# Editing a nanobody against a Pseudomonas ABM domain-containing protein

The target is an ABM domain-containing protein from Pseudomonas.

Target sequence: MSSTASNSIRIRAAQGRADELGEHLNQLLATLRQAPGCLGYELRRDHLDPQRWSVHGQWRSAAEMQAHFNLPAAQGFIDLLARRLACALDFDH

Starting nanobody binder, numbered sequentially along the chain: QLQLVESGGGLVQAGGSMRLSCAASRNVDILWVGWHRQAPGKQRELVAKIFGDTPSSADSVKGRFTISRDNTKNTVYLQMNSLKVEDTAVYYCAAVLSRRWEMYWGQGTQVTVSS

Structure prediction before any mutation:
Amino acid sequence: MSSTASNSIRIRAAQGRADELGEHLNQLLATLRQAPGCLGYELRRDHLDPQRWSVHGQWRSAAEMQAHFNLPAAQGFIDLLARRLACALDFDH
Amino acid sequence: QLQLVESGGGLVQAGGSMRLSCAASRNVDILWVGWHRQAPGKQRELVAKIFGDTPSSADSVKGRFTISRDNTKNTVYLQMNSLKVEDTAVYYCAAVLSRRWEMYWGQGTQVTVSS
């Protein structure tokens, strides 16, 4: 199956919390995968920097992907910062 | 790069009111701003936030604490009413910018509520 849109998010864990961040990311992604048009999300830990995680999503269309990243998805990722599980997020297209 | 400076803390009697201020070092587009507190021996906890234009408060302070923002002064406020001894903590301002998703923290201001 070929995707028409994808997204990538790089997340740097707060010191000492990389394993806990991964657990919370799994829980968040389980909810986010239910969004209309989501074909899947993949969670990976960086082998060279175990304080970094990346999230890669694939979507049926760019419009459905963009609708997903309105307020509810943004709040889920900001909560990682507010709980001090993560210290930075970078969104790629 | 962004600096946040809290002020307005101090000693207050239980039942009293206090307003904290958080001044940003420059005019930036803030996506999220919040106040956290940390009592001795406790974990830092969020007490109020503004996400976009929508303010909210934690259940533990609901009805007593109100967060607001004055964009003309690059300042965020926390109005604290009906203060309790349990509100004694260091209060921290924090923000996330629209263009850079990192959490910026102030140095904190002490609030002490005496009975």

All structures and binding outcomes here are predictions from modelled target–binder complexes, not measurements.

## Trial 1: F51A, E102W, M103F

Q: The binder's F51, in CDR2, rests on the target's helical A74, Q75 and I78. In CDR3, E102 grazes target C87 and A88, and M103 lies against target L81 and A82. What do F51A, E102W and M103F do together?

A: Predicted binding is much weaker, so the starting design remains the incumbent. The variant cannot be placed reliably on the target. Alanine may leave the helix uncovered, though the new aromatic rings could also fit poorly.

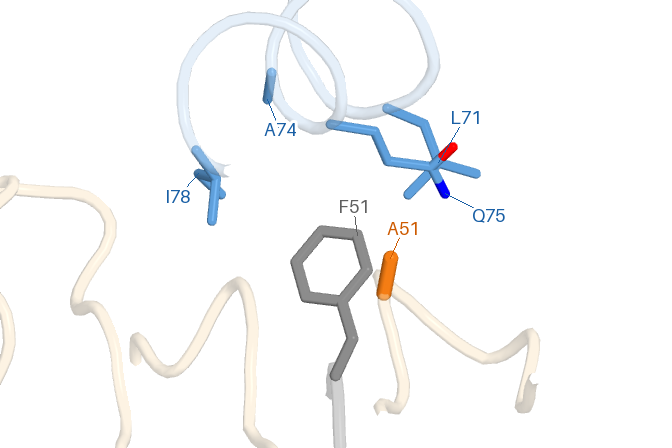
Binder edit F51A, with the old side chain gray, the new one orange, and target L71, A74, Q75 and I78 blue. Here and below, any dashes link polar atoms that lie close in one sampled model; the discussion ignores those that don't recur across predictions.

## Trial 2: F51L, V96M

Q: F51L puts leucine where the ring meets target A74, Q75 and I78, while V96M lengthens a CDR3 residue touching target L81. How does the pair fare?

A: It is computed to be strongly unfavorable, with no dependable binding position. Both sites stay hydrophobic, so shape may be the problem, perhaps with methionine crowding target L81.

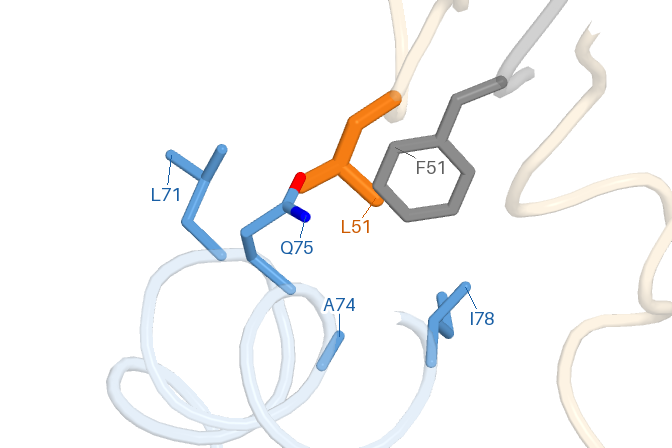
Binder edit F51L beside target L71, A74, Q75 and I78.

## Trial 3: F51E

Q: What if F51E alone replaces the ring lying on target A74, Q75 and I78?

A: Computed binding goes down sharply, and the binder's placement becomes uncertain. A charged carboxylate is costly to bury and probably suits this largely nonpolar patch poorly.

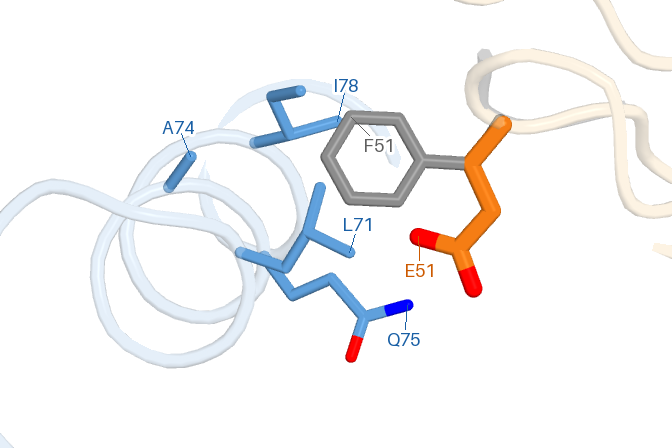
Binder edit F51E, laid onto the incumbent's pose, near target L71, A74, Q75 and I78.

## Trial 4: L31I, F51N

Q: The binder's L31, in CDR1, touches target I78, as does F51, which also meets target A74 and Q75. What follows from L31I with F51N?

A: The pair is expected to hurt, and no clear arrangement emerges. The small, polar asparagine seems a likelier cause than the conservative isoleucine, but neither is tested alone.

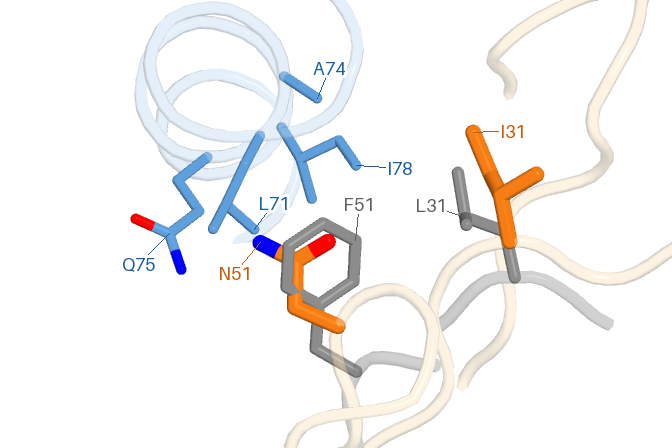
Binder edits F51N and L31I with target L71, A74, Q75 and I78.

## Trial 5: L31E, E102Y, M103G

Q: L31E puts a charge beside target I78, E102Y adds a ring near target C87 and A88, and M103G removes the side chain covering target L81 and A82. What is the result?

A: The modelled interface deteriorates badly, leaving no trustworthy contacts. A plausible reason is that hydrophobic cover is taken from both parts of the target helix at once.

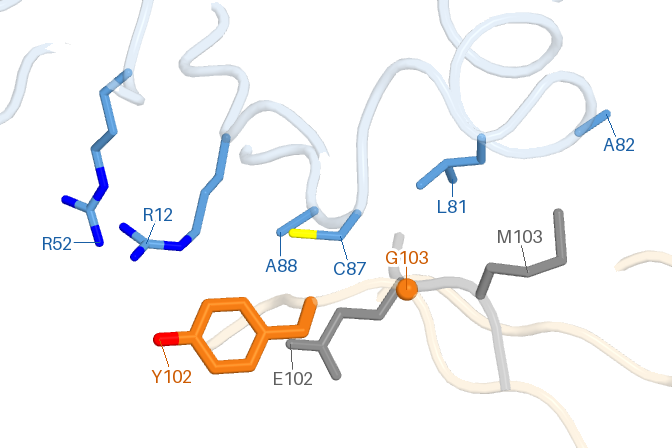
Binder edits E102Y and M103G among target R12, R52, L81, A82, C87 and A88.

## Trial 6: W32S, F51R, E102Q

Q: The binder's W32, in CDR1, leans on target I78 and A82, F51 covers target A74, Q75 and I78, and E102 skims target C87 and A88. How do W32S, F51R and E102Q perform?

A: They are expected to hurt greatly, and the complex is poorly defined. Trading aromatic rings for serine and charged arginine probably leaves too little nonpolar surface around target I78.

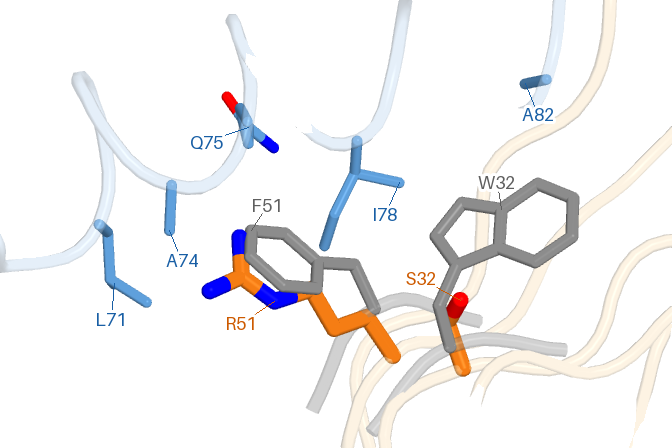
Binder edits F51R and W32S, laid onto the incumbent's pose, with target L71, A74, Q75, I78 and A82.

## Trial 7: F51L, W101V

Q: The binder's W101, in CDR3, nestles among target A74, F77, I78, L89 and F91, and its backbone hydrogen-bonds to that of L89. What happens when W101V accompanies F51L, at the contact with target A74, Q75 and I78?

A: Predicted binding is far weaker, with no settled placement. Valine is likely too small to span the target's helix and strand as tryptophan does, although F51L may contribute.

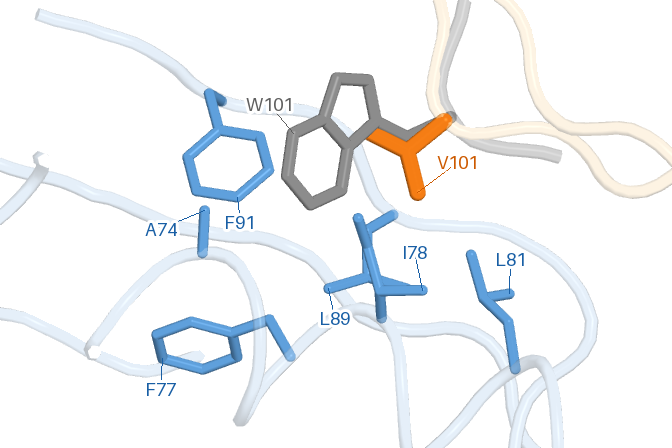
Binder edit W101V, laid onto the incumbent's pose, amid target A74, F77, I78, L81, L89 and F91.

## Trial 8: W32E

Q: W32E replaces the large ring against target I78 and A82 with an acidic side chain. What does it do on its own?

A: Computed binding goes up, and the variant becomes the incumbent. The binder's E32 still touches target I78, while its R100 gains contact and a salt bridge with target D90. Binder H36 loses its hydrogen bond to the backbone of target A82, and binder R44 and F51 lose contact with target R84 and Q75, respectively. Removing the bulky ring may let the binder settle differently, favoring the strand side of the site.

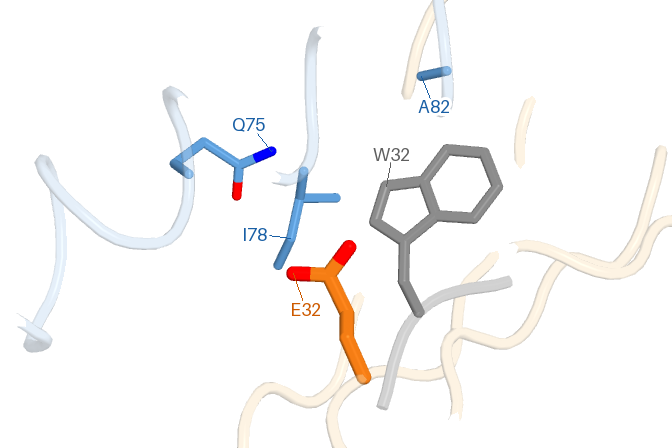
Binder edit W32E beside target Q75, I78 and A82.

## Trial 9: E32Y, F51L, G52L

Q: The binder's E32 now touches target I78, F51 meets target A74 and I78, and G52, in CDR2, has no lasting contact. What comes of E32Y, F51L and G52L?

A: The modelled interface improves, and all three edits carry forward. Binder Y32 keeps target I78, L51 meets target L71, A74 and Q75, and L52 reaches target N70, L71 and A74. Binder T54 and V96 gain target L71 and I78, respectively, while R100 and E102 lose their packing against target D90 and A88.

The leucines probably extend the hydrophobic interface toward target L71. F51L also appears in unfavorable trials 2 and 7, so its value may depend on the accompanying residues.

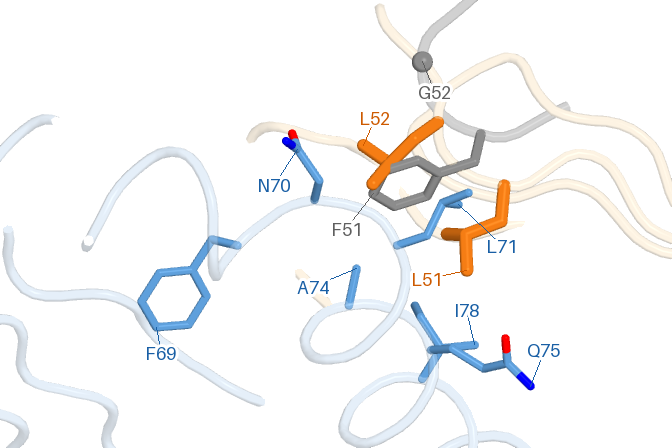
Binder edits F51L and G52L with target F69, N70, L71, A74, Q75 and I78.

## Trial 10: W101F

Q: What does W101F do, placing a smaller aromatic ring among target A74, F77, I78, L89 and F91?

A: This single edit is computed to be highly unfavorable, and the binder loses its well-defined position. Aromatic character alone seems insufficient: the pocket probably needs tryptophan's size and shape.

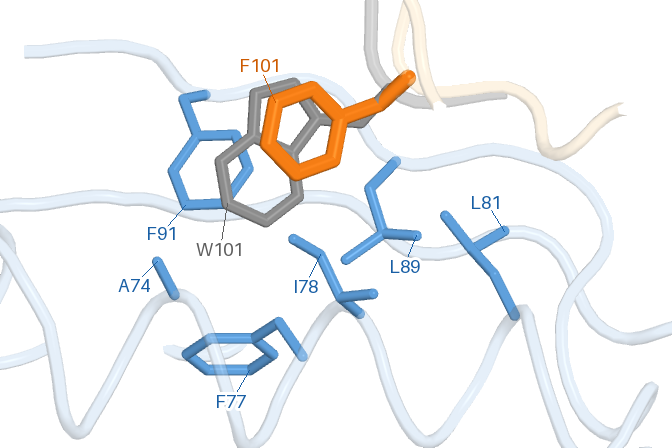
Binder edit W101F amid target A74, F77, I78, L81, L89 and F91.

## Trial 11: Y32F, L51G

Q: Y32F takes the hydroxyl off the ring touching target I78, and L51G removes the side chain against target L71, A74 and Q75. How does the design respond?

A: Computed binding drops steeply, and the docking is uncertain. The gap left by glycine is the likelier cause, though a role for the hydroxyl is not excluded.

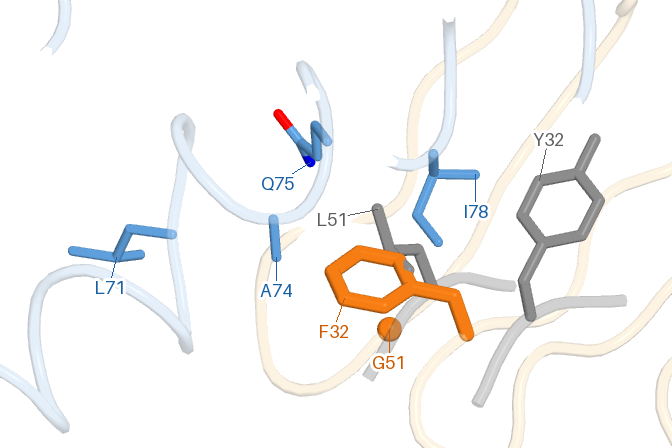
Binder edits L51G and Y32F near target L71, A74, Q75 and I78.

## Trial 12: L51Y, T54S, E102M

Q: The binder's L51 contacts target L71, A74 and Q75, its CDR2 neighbor T54 touches target L71, and E102 brushes target L81 and C87. What about L51Y, T54S and E102M?

A: Predicted binding is much weaker. Binder Y51 lies against target Q75 and I78, S54 has no stable contact, and M102 gains target A88. Binder L52 and V96 lose target L71 and I78, respectively, and binder K49 loses its hydrogen bond to target Q75. The retreat of CDR2 from target L71 probably outweighs any gain at A88.

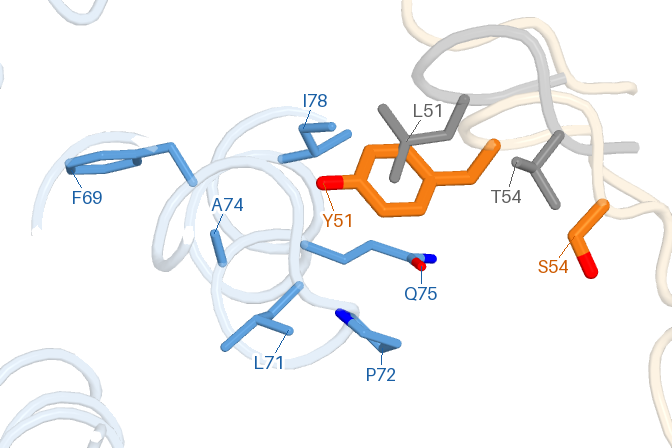
Binder edits L51Y and T54S with target F69, L71, P72, A74, Q75 and I78.

## Trial 13: L51V, L52G

Q: Between them, the binder's L51 and L52 cover target N70, L71, A74 and Q75. What is the effect of L51V with L52G?

A: The modelled interface deteriorates severely, with no convincing orientation. Valine and glycine presumably lack the reach to cover the patch around target L71.

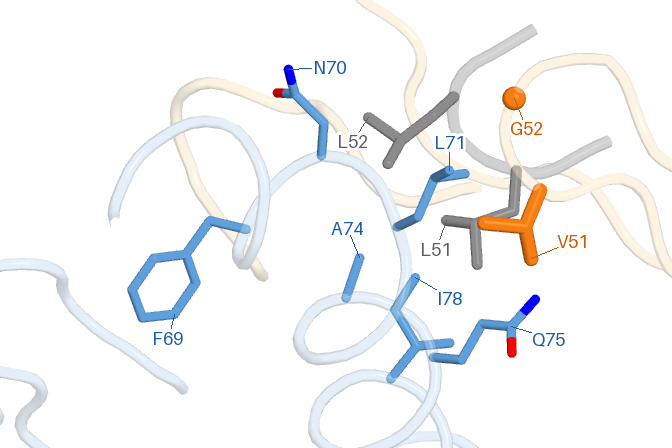
Binder edits L51V and L52G beside target F69, N70, L71, A74, Q75 and I78.

## Trial 14: Y32N, T54V, M103V

Q: The binder's Y32 meets target I78, T54 meets target L71, and M103 rests on target L81 and A82. Where do Y32N, T54V and M103V lead?

A: Together they are expected to hurt substantially, and the new contacts cannot be read reliably. Shorter side chains at binder positions 32 and 103 may leave the helix poorly covered, but no edit is isolated.

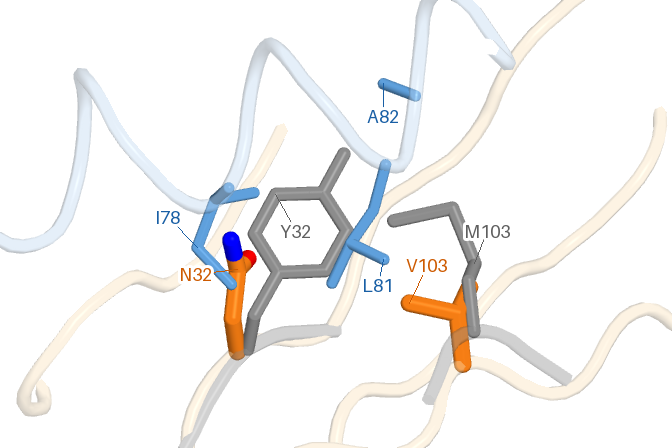
Binder edits M103V and Y32N, laid onto the incumbent's pose, with target I78, L81 and A82.

## Trial 15: V28A, T54V, L97G

Q: The binder's V28, in CDR1, and L97, in CDR3, have no persistent target contact, while T54 touches target L71. What do V28A, T54V and L97G bring?

A: Predicted binding is stronger, making this the incumbent. Binder V54 stays against target L71, A28 and G97 remain out of steady contact, and R100 again lies against target D90. Swapping threonine's hydroxyl for a methyl plausibly suits a leucine partner. However, T54V also features in unfavorable trial 14, and the other edits may act through loop shape, which the contacts do not reveal.

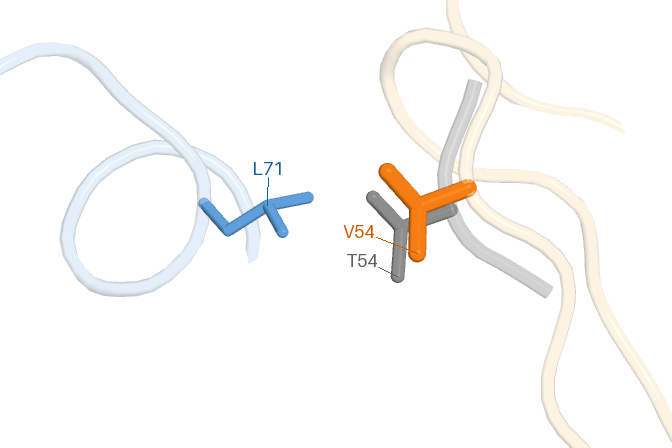
Binder edit T54V beside target L71.

## Trial 16: D53G, E102I

Q: The binder's D53, in CDR2, makes no consistent contact, and E102 only grazes target L81 and C87. How do D53G and E102I change things?

A: They are expected to help, and both join the incumbent. Binder I102 sits against target A88, while G53 has no regular partner. Isoleucine is nonpolar and favors extended backbones, which may suit this strand. Removing negative charge or loosening CDR2 could also matter.

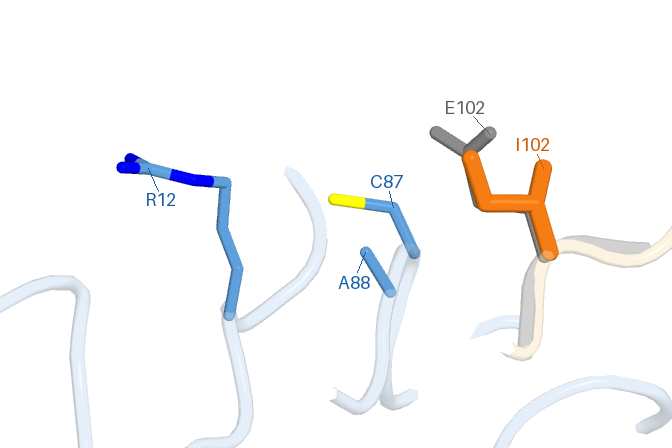
Binder edit E102I near target R12, C87 and A88.

## Trial 17: Y32Q, R100N, W101I

Q: The binder's Y32 touches target I78, R100 in CDR3 forms a salt bridge with target D90, and W101 sits among target A74, F77, I78, L89 and F91. What results from Y32Q, R100N and W101I?

A: Computed binding falls a long way, and the incumbent stands. No reliable complex emerges. Given trial 10, losing tryptophan is a likely cause, and neutral asparagine cannot keep the salt bridge.

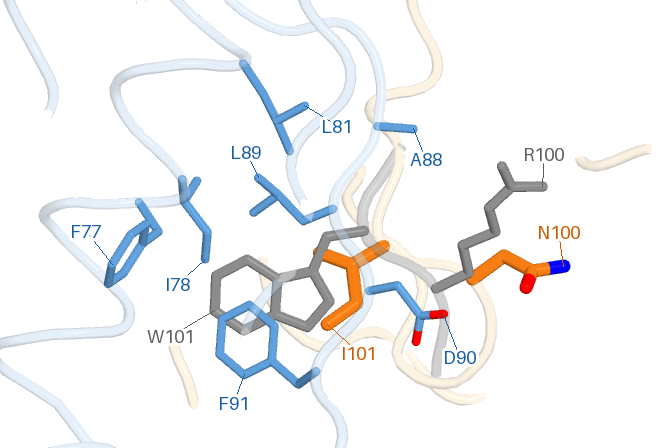
Binder edits W101I and R100N with target F77, I78, L81, A88, L89, D90 and F91.

## What this target wants from a binder

The best design comes from trial 16 and carries V28A, W32Y, F51L, G52L, D53G, T54V, L97G and E102I. Its predicted binding is far stronger than the starting design's, and its interface is modelled with confidence.

Final sequence: QLQLVESGGGLVQAGGSMRLSCAASRNADILYVGWHRQAPGKQRELVAKILLGVPSSADSVKGRFTISRDNTKNTVYLQMNSLKVEDTAVYYCAAVGSRRWIMYWGQGTQVTVSS

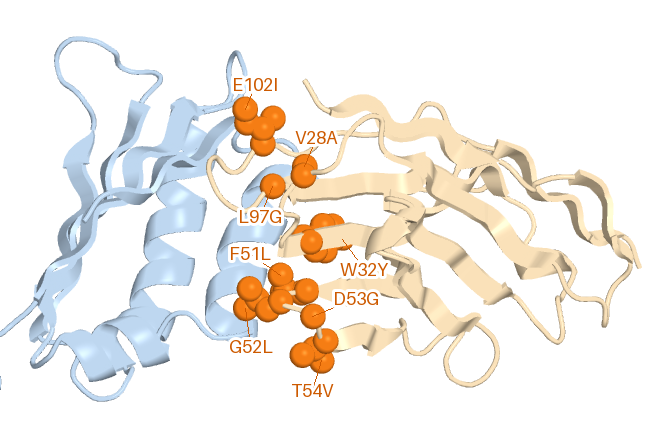
The whole final complex, with the target pale blue, the binder pale orange, and side chains that differ from the start as orange spheres.

The predictions favor a mostly hydrophobic interface anchored by binder W101, which fits between the target's helix and strand and pairs its backbone with target L89. Around it, binder L31, Y32, V96 and M103 cover target I78, L81 and A82. Position 32 allows some variety, since glutamate and tyrosine both appear in improved designs.

They also favor aliphatic side chains at binder positions 51, 52 and 54 around target L71, and isoleucine at 102 against target A88, although each arrives with other edits. Polar contacts complete the site: binder R100 pairs with target D90, and binder K49 hydrogen-bonds to target Q75.

The clearest things to avoid in these predictions are replacing binder W101, even with phenylalanine, and putting glutamate at position 51. Very small side chains at binder position 51, and shortening L52 or M103, also look unfavorable, though that evidence comes only from combined edits.